Antibody substitutions against L-aspartate 1-decarboxylase

The target is L-aspartate 1-decarboxylase from Mucilaginibacter sp. OK283.

Target sequence: MLIVLKSEIQHILVTAVDPSGEDFLQLDEAILVAAKILENEKVLICSQANGARIETYVRKATSGDGTCCISGPATKLMTKGDRIGIMTFAQWGTNDSRSGYPVIINAGKGIR

Starting antibody Fv, with heavy (HC) and light (LC) chains each numbered sequentially: VH: QVQLLQGGAGLLKPSETLSLTCAVYGGSLRGYIWSWIRQPPGKGLEWIGEIYSKIFENYNPSLESRISISVDTSKNQVFLRVRFVTAADTAVYFCSGLSAKSIRERMFQIWGQGTMVTVSS VL: DIVMTQSPLSLPVTPGEPASISCRSSQSLLDFNGFNYLVWYLQKPGQAPHLLIYLASNRFSGVPGRFSGSGSGTDFTLKISRVEVEDVGVYYCMQTDQLPPTFGQGTKLEIK

Modelled complex:
Amino acid sequence: MLIVLKSEIQHILVTAVDPSGEDFLQLDEAILVAAKILENEKVLICSQANGARIETYVRKATSGDGTCCISGPATKLMTKGDRIGIMTFAQWGTNDSRSGYPVIINAGKGIR
Amino acid sequence: QVQLLQGGAGLLKPSETLSLTCAVYGGSLRGYIWSWIRQPPGKGLEWIGEIYSKIFENYNPSLESRISISVDTSKNQVFLRVRFVTAADTAVYFCSGLSAKSIRERMFQIWGQGTMVTVSS
Amino acid sequence: DIVMTQSPLSLPVTPGEPASISCRSSQSLLDFNGFNYLVWYLQKPGQAPHLLIYLASNRFSGVPGRFSGSGSGTDFTLKISRVEVEDVGVYYCMQTDQLPPTFGQGTKLEIK
């Protein structure tokens, strides 16, 4: 039994933080669809600014404009304007043949 | 209901730049991941690329160096540019919206009427 | 890229008779969430494709009950229980599991 990378969103811009909020990451619903990430799925978020790695879970953002809002304790290590990576993982049985994973979304290319 | 209206030049010479537009009515650009899909005469469908707002874009690797897709949110429009066209780029070009509302609905749900583009030989 | 292979490529039918179209993918389309991202489209002459079936077996709203989809993993089938004259056109399967999304070659259904 292996734990493997299922999905990764690269270089996504943190659009807001809510230090007093509940502990989650709120993410644009279209990005979740593209990355095959479900609401309430556990994710590892990684800061490009300082290398911090924090586990949290995902909530859907209704705005649809690239919302990436970090809420709760993670805001001590990550702030608005940071570029972060978001990863999620799955268990892969030794008899499973799931080609086509991981799903990779580069959210840094849209800046051009 | 969301409706798509396509526009742009239909006859080009080799090496010119193809420019197409897709105007979105009855809804917001935000509800969909926008794609361009083409169909050469009498042949099958080929996905060209996609864009979601100014957040991400992906292109078919076979065309990536020549393709750009962009959006104008103030005009509610999606654009396709294909540089250095050849006769092989002759096709009907469709804009299409892939649903962004549910992981269960990853499918091209709405389609423009198509624009025939002919590149002379 | 995932190669999608349809069979047959040409399908002449008498109205009222059943029809069956096969679609095979070069890789499994079953994701970690248990979804088969296989879609069927019909392109009637002179029109854009329109959606028939998604997730391999779910009929899209307004699609007649005579259309059904089945299959999982790499092998999928579209069936029409009784072909009507209005069903003429080219049928495409498509995968949305991985970028780039890819289509089968098409199956041209014609009335004998």

All structures and binding effects described here are computed, not measured.

What happens to the starting design, our first reference, with histidine in place of HC Glu57 and tyrosine in place of HC Lys101? The glutamate grazes target Lys109, and the lysine has no steady contact. Prediction: binding is essentially unchanged, and the reference stays. Neither new residue holds on to the target, which suggests that both lie outside the working interface.

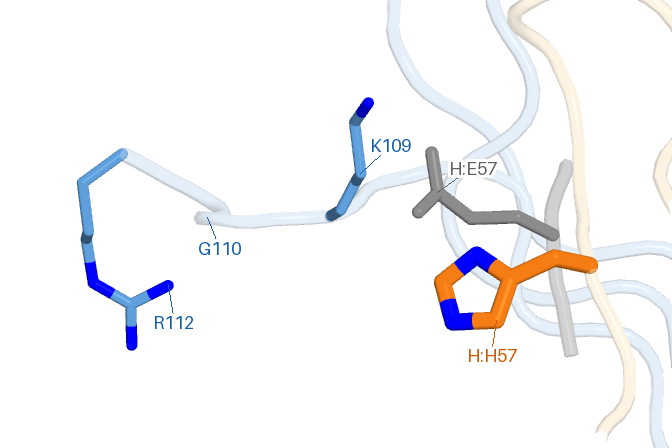
Histidine in place of HC Glu57 near target Lys109, Gly110 and Arg112, with the old side chain gray, the new one orange and the target blue. Each close-up shows one of several predicted models, with close polar atoms joined by dashes; the text counts only contacts that most of the models share.

How about asparagine in place of HC Tyr52 and tryptophan in place of LC Tyr37? HC Tyr52 hydrogen-bonds to target Asp28 and the Gly64 backbone while lying against Asp28, Ala30 and Ile31. LC Tyr37 rests on target Lys36. Prediction: binding is reduced. The asparagine only brushes target Ala30, and the tryptophan hardly reaches Lys36. Either loss could matter, though asparagine seems too short to stand in for a ring and its hydroxyl.

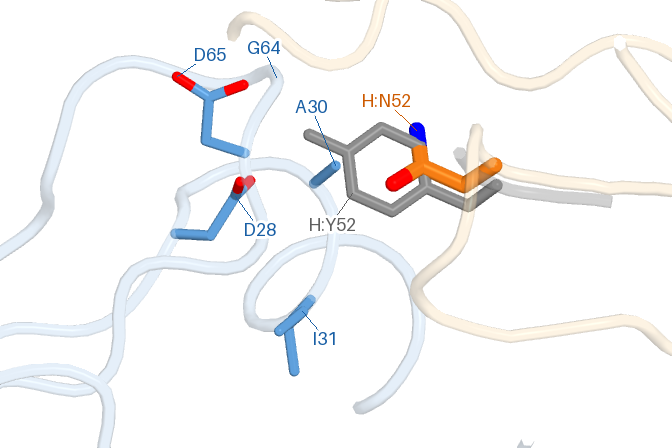
Asparagine in place of HC Tyr52, with target Asp28, Ala30, Ile31 and Gly64.

What if glutamate takes the place of HC Tyr52, and methionine that of HC Ala100, which touches target Ala30? Prediction: this candidate is inferior by the score. Methionine keeps the Ala30 contact, but glutamate merely skims target Gly64. The tyrosine's bonds are gone, and a negative charge is probably unwelcome near target Asp28.

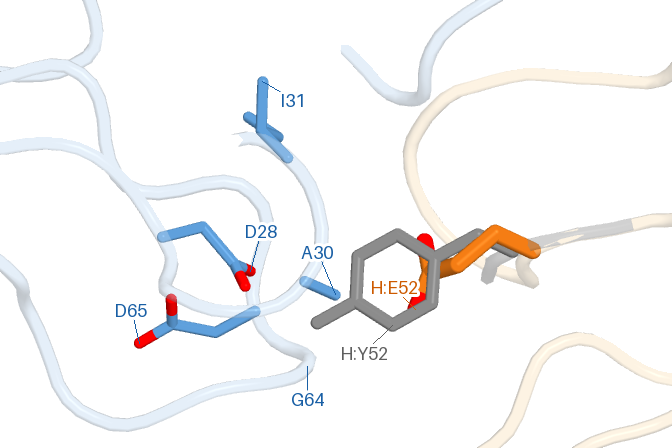
Glutamate in place of HC Tyr52, with target Asp28, Ala30, Ile31 and Gly64.

How does a candidate fare with tyrosine in place of HC Ile33, aspartate in place of HC Arg106 and serine in place of LC Asp31? The isoleucine grazes target Ala30 and Ala34. The arginine bonds to the backbone of target Val33 and lies against Val33 and the like-charged Lys36, while LC Asp31 touches target Tyr101. Prediction: binding is greatly reduced. The tyrosine bonds to the Ala30 backbone and covers both alanines, and the serine bonds to Tyr101, but HC Asp106 loses the target. Arginine's reach may outweigh its charge mismatch, although no substitution is isolated here.

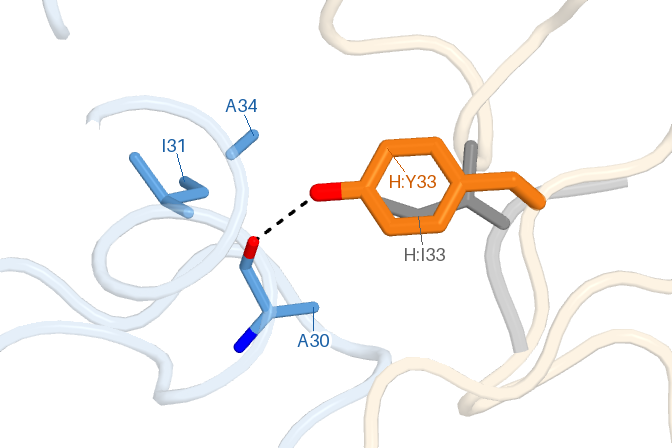
Tyrosine in place of HC Ile33, with target Ala30, Ile31 and Ala34.

What comes of arginine in place of HC Asn58 and lysine in place of HC Leu98, where neither original has a steady target contact? Prediction: binding is improved, and both substitutions enter the reference. The arginine bonds to the backbone of target Ala34 and lies against Ile105, while the lysine makes no lasting contact. LC Gln98 also gains a bond to target Ser99, though HC Arg106 loses its bond to Val33. The longer side chain at HC 58 plausibly helps by spanning a gap that asparagine cannot.

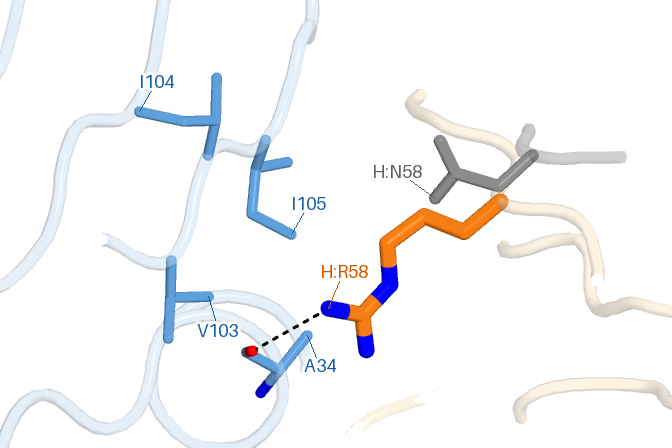
Arginine in place of HC Asn58, with target Ala34, Val103 and Ile105.

What about lysine in place of HC Arg30 and threonine in place of HC Ile55? In this reference the arginine touches target Gly64 and bonds to its backbone, and the isoleucine covers target Ile31 and Gly66. Prediction: binding stays about level, so neither is kept. Lysine trades the hydrogen bonds for a salt bridge with target Asp65, and threonine still meets Ile31, perhaps preserving enough of each role.

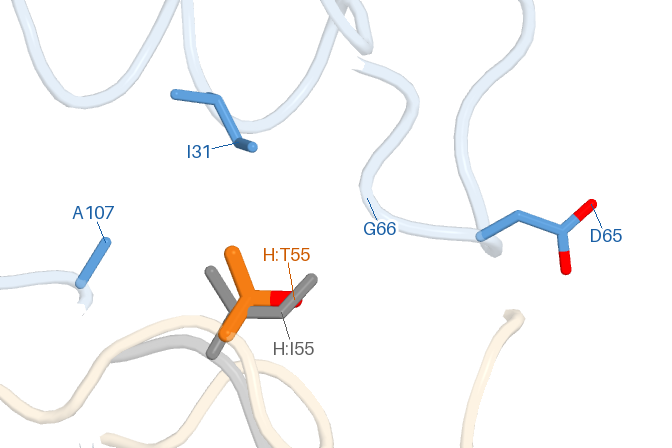
Threonine in place of HC Ile55, with target Ile31 and Gly66.

And if lysine in place of HC Arg30 comes with tyrosine in place of HC Ala100? That alanine touches target Ala30 and bonds through its backbone to target Ser63. Prediction: binding is about the same, leaving the reference as it is. Lysine again pairs with Asp65. The tyrosine spreads over target Ala30 and Val33 but lacks the Ser63 bond, so gains and losses may cancel.

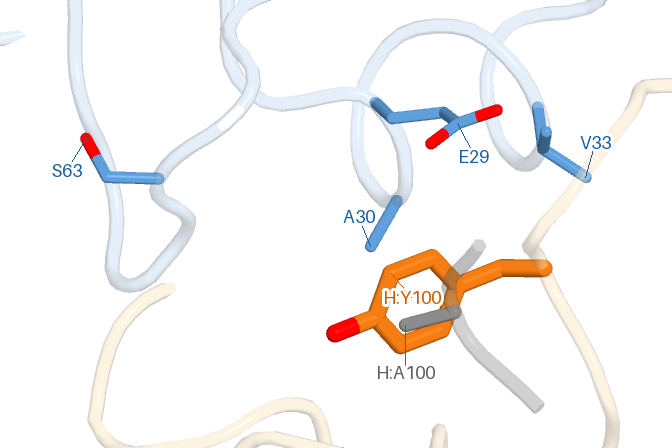
Tyrosine in place of HC Ala100, with target Ala30, Val33 and Ser63.

What follows from lysine in place of HC Tyr52, the link between target Asp28 and Gly64, and glutamate in place of HC Lys54, which skims target Lys109 and Gly110? Prediction: the candidate is far inferior by the score. The new lysine touches only target Ala30 and forms no salt bridge with Asp28. The glutamate gains a backbone bond to target Ile111, which apparently cannot offset the missing tyrosine.

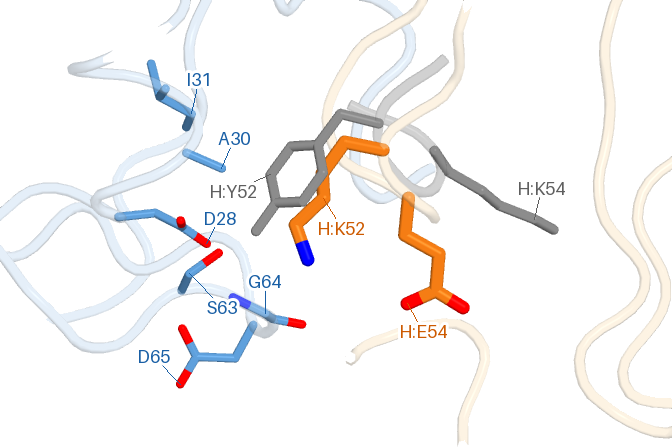
Lysine in place of HC Tyr52 and glutamate in place of HC Lys54, with target Asp28, Ala30 and Gly64.

What is the effect of isoleucine in place of HC Tyr52, phenylalanine in place of HC Ala100 and serine in place of LC Asp97? The HC residues both sit on target Ala30, and the aspartate holds target Lys36 by a salt bridge and a backbone bond. Prediction: binding is sharply reduced. The antibody shifts, with phenylalanine covering target Glu29, Ala30, Val33 and Ser63, and serine bonding to target Ser99 and Gly100. Isoleucine retains Ala30 and Ile31 but none of tyrosine's hydrogen bonds. Losing polar anchors on both chains may explain the movement.

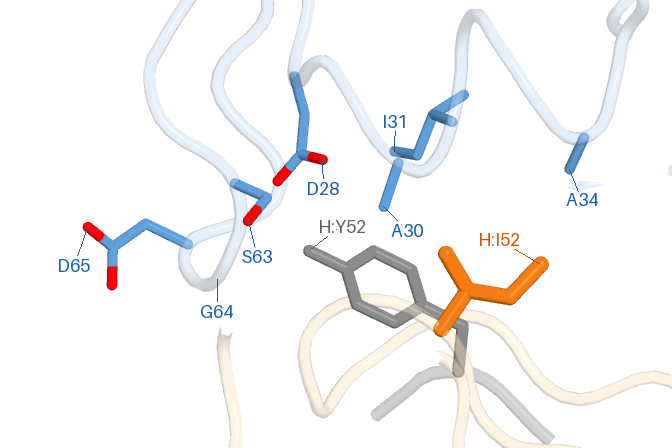
Isoleucine in place of HC Tyr52, with target Asp28, Ala30, Ile31 and Gly64.

How would glutamine in place of HC Ile51, methionine in place of LC Phe32 and leucine in place of LC Gln98 do? The isoleucine has no steady contact, the phenylalanine rests on target Lys6 and Tyr101, and LC Gln98 bonds to target Ser99 and touches Gly100. Prediction: binding is reduced. The new glutamine just reaches target Lys109, methionine loses contact, and leucine meets Gly100 and Tyr101 without bonding to Ser99. The lost ring and lost amide are both plausible causes.

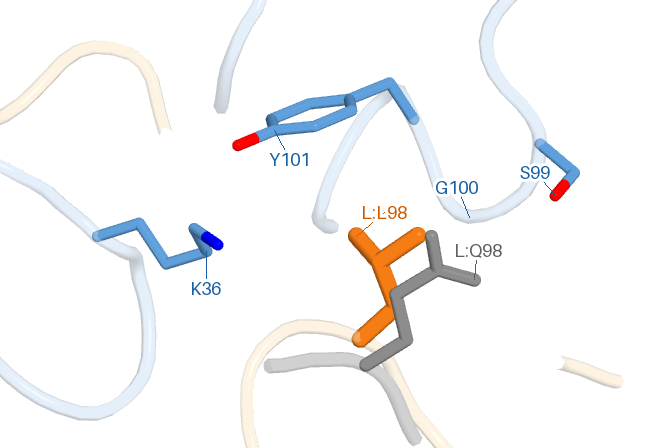
Leucine in place of LC Gln98, with target Ser99, Gly100 and Tyr101.

What does the model make of alanine in place of HC Gly31, tryptophan in place of HC Tyr52 and asparagine in place of LC Asp31? The glycine grazes target Ser63, the tyrosine bonds to target Asp28 and Gly64, and the aspartate now bonds to target Tyr101. Prediction: a large reduction in binding. Alanine and asparagine have no steady contacts. Tryptophan covers Asp28, Ala30, Gly64 and Gly66 of the target without hydrogen bonds, suggesting that aromatic bulk alone is insufficient.

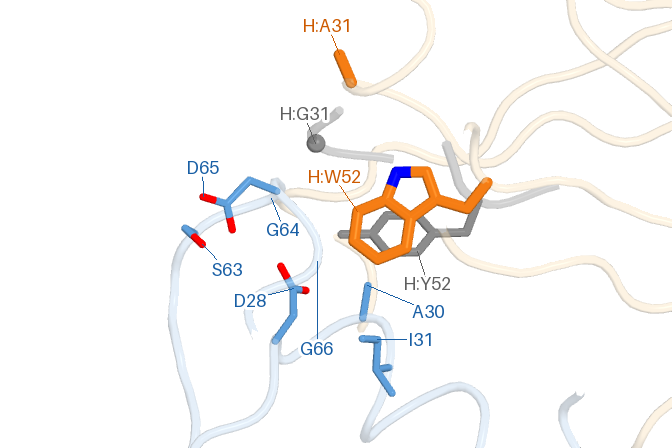
Tryptophan in place of HC Tyr52 and alanine in place of HC Gly31, with target Asp28, Ser63 and Gly64.

What if lysine takes the place of HC Ile33, now against target Ala30, and asparagine returns in place of HC Arg58, which holds target Ala34 and Ile105? Prediction: by the score, this is much inferior. Lysine only brushes Ala34, asparagine loses contact, and HC Tyr52 comes off target Ile31. Putting a charge beside the nonpolar face of this target helix may compound the loss of arginine's reach.

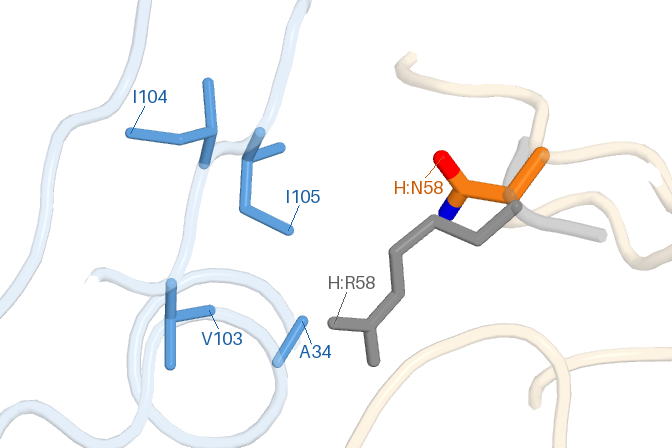
Asparagine in place of HC Arg58, with target Ala34 and Ile105.

How about phenylalanine in place of HC Ile103, which touches target Val33, and tyrosine in place of LC Phe32, beside target Lys6 and Tyr101? Prediction: binding is effectively unchanged, and the reference stands. Phenylalanine keeps Val33, while tyrosine lightly touches target Lys6, Glu41 and Tyr101. Both sites seem to tolerate these larger side chains without profiting from them.

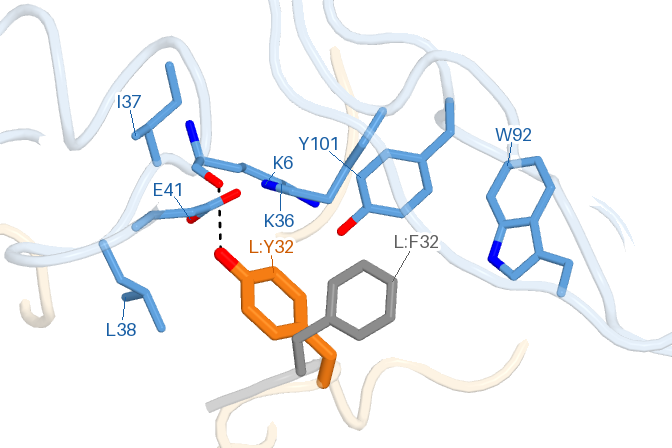
Tyrosine in place of LC Phe32, with target Lys6, Glu41 and Tyr101.

What results from asparagine in place of both HC Ser53 and HC Lys54, with alanine in place of HC Met107? Only the lysine approaches the target, grazing Lys109 and Gly110. Prediction: the candidate is superior by the score and becomes the reference, with all three substitutions. HC Asn53 bonds to the backbone of target Gly64, HC Asn54 skims Lys109, and the alanine has no steady contact. HC Ile103 also gains target Glu29 and Ala30. The new bond and one less positive charge near Lys109 could both help, but their shares cannot be separated.

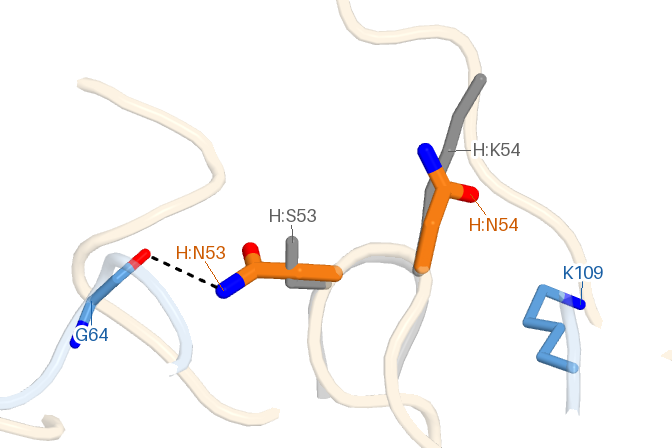
Asparagine in place of HC Ser53 and HC Lys54, with target Gly64 and Lys109.

What happens with serine in place of HC Arg30, asparagine in place of HC Tyr52 and aspartate in place of LC Gln98? Both HC residues bond to the backbone of target Gly64, and the glutamine bonds to target Ser99. Prediction: binding is strongly reduced. The aspartate forms a salt bridge with target Lys36 and bonds to Gly100, but the shorter HC residues barely reach the target, and HC Asn53 lets go too. Losing this shared grip on Gly64 is a likely cause.

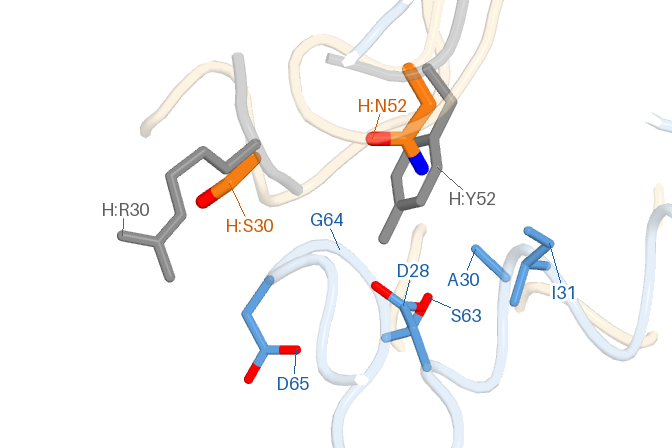
Asparagine in place of HC Tyr52 and serine in place of HC Arg30, with target Asp28, Ser63 and Gly64.

And with valine in place of HC Asn53, asparagine in place of HC Arg58 and glutamate in place of LC Gln98? The originals engage target Gly64, Ile105 and Ser99, respectively. Prediction: binding is reduced. Glutamate still bonds to Ser99 and adds a bond to target Gly100, but valine loses contact and asparagine only grazes target Ile104 and Ile105. The HC losses seem the likelier explanation.

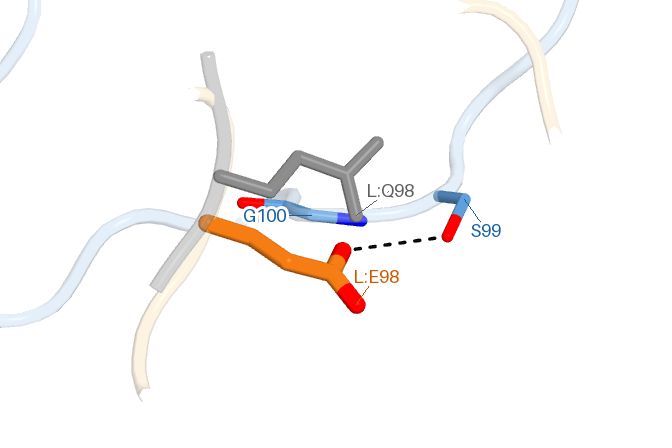
Glutamate in place of LC Gln98, with target Ser99 and Gly100.

The best design overall is the standing reference, carrying HC Asn53, Asn54, Arg58, Lys98 and Ala107. Its predicted binding is greatly improved over the start, and its interface is modelled with confidence.

Final sequence: VH: QVQLLQGGAGLLKPSETLSLTCAVYGGSLRGYIWSWIRQPPGKGLEWIGEIYNNIFERYNPSLESRISISVDTSKNQVFLRVRFVTAADTAVYFCSGKSAKSIRERAFQIWGQGTMVTVSS VL: DIVMTQSPLSLPVTPGEPASISCRSSQSLLDFNGFNYLVWYLQKPGQAPHLLIYLASNRFSGVPGRFSGSGSGTDFTLKISRVEVEDVGVYYCMQTDQLPPTFGQGTKLEIK

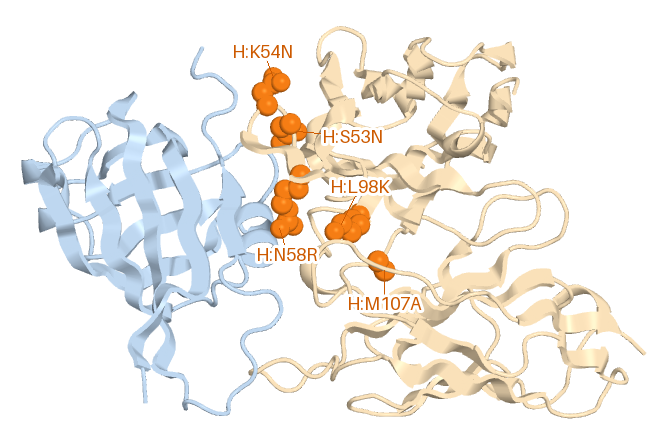
The whole final complex, with the target pale blue, the antibody pale orange and the changed side chains as orange spheres.

What does this target want? The predictions favor tyrosine at HC 52, its ring on target Ala30 and Ile31 and its hydrogen bonds reaching Asp28 and Gly64. Every candidate replacing it is inferior, though each carries other substitutions too. They also favor further bonds to that target loop, from asparagine at HC 53 and a long basic residue at HC 30.

Nonpolar surface from HC Ile55, Phe56 and Ile103 suits the target helix from Ala30 to Ala34, while long arginines at HC 58, 104 and 106 reach target Ile105, Glu29 and Val33, respectively. On the other chain, the predictions favor acidic LC Asp97 against target Lys36, hydrogen-bonding LC Gln98 at Ser99, and an aromatic ring at LC 32. They argue against shortening these long side chains, putting charge at HC 33 or 52, and trading hydrogen bonds for bulk.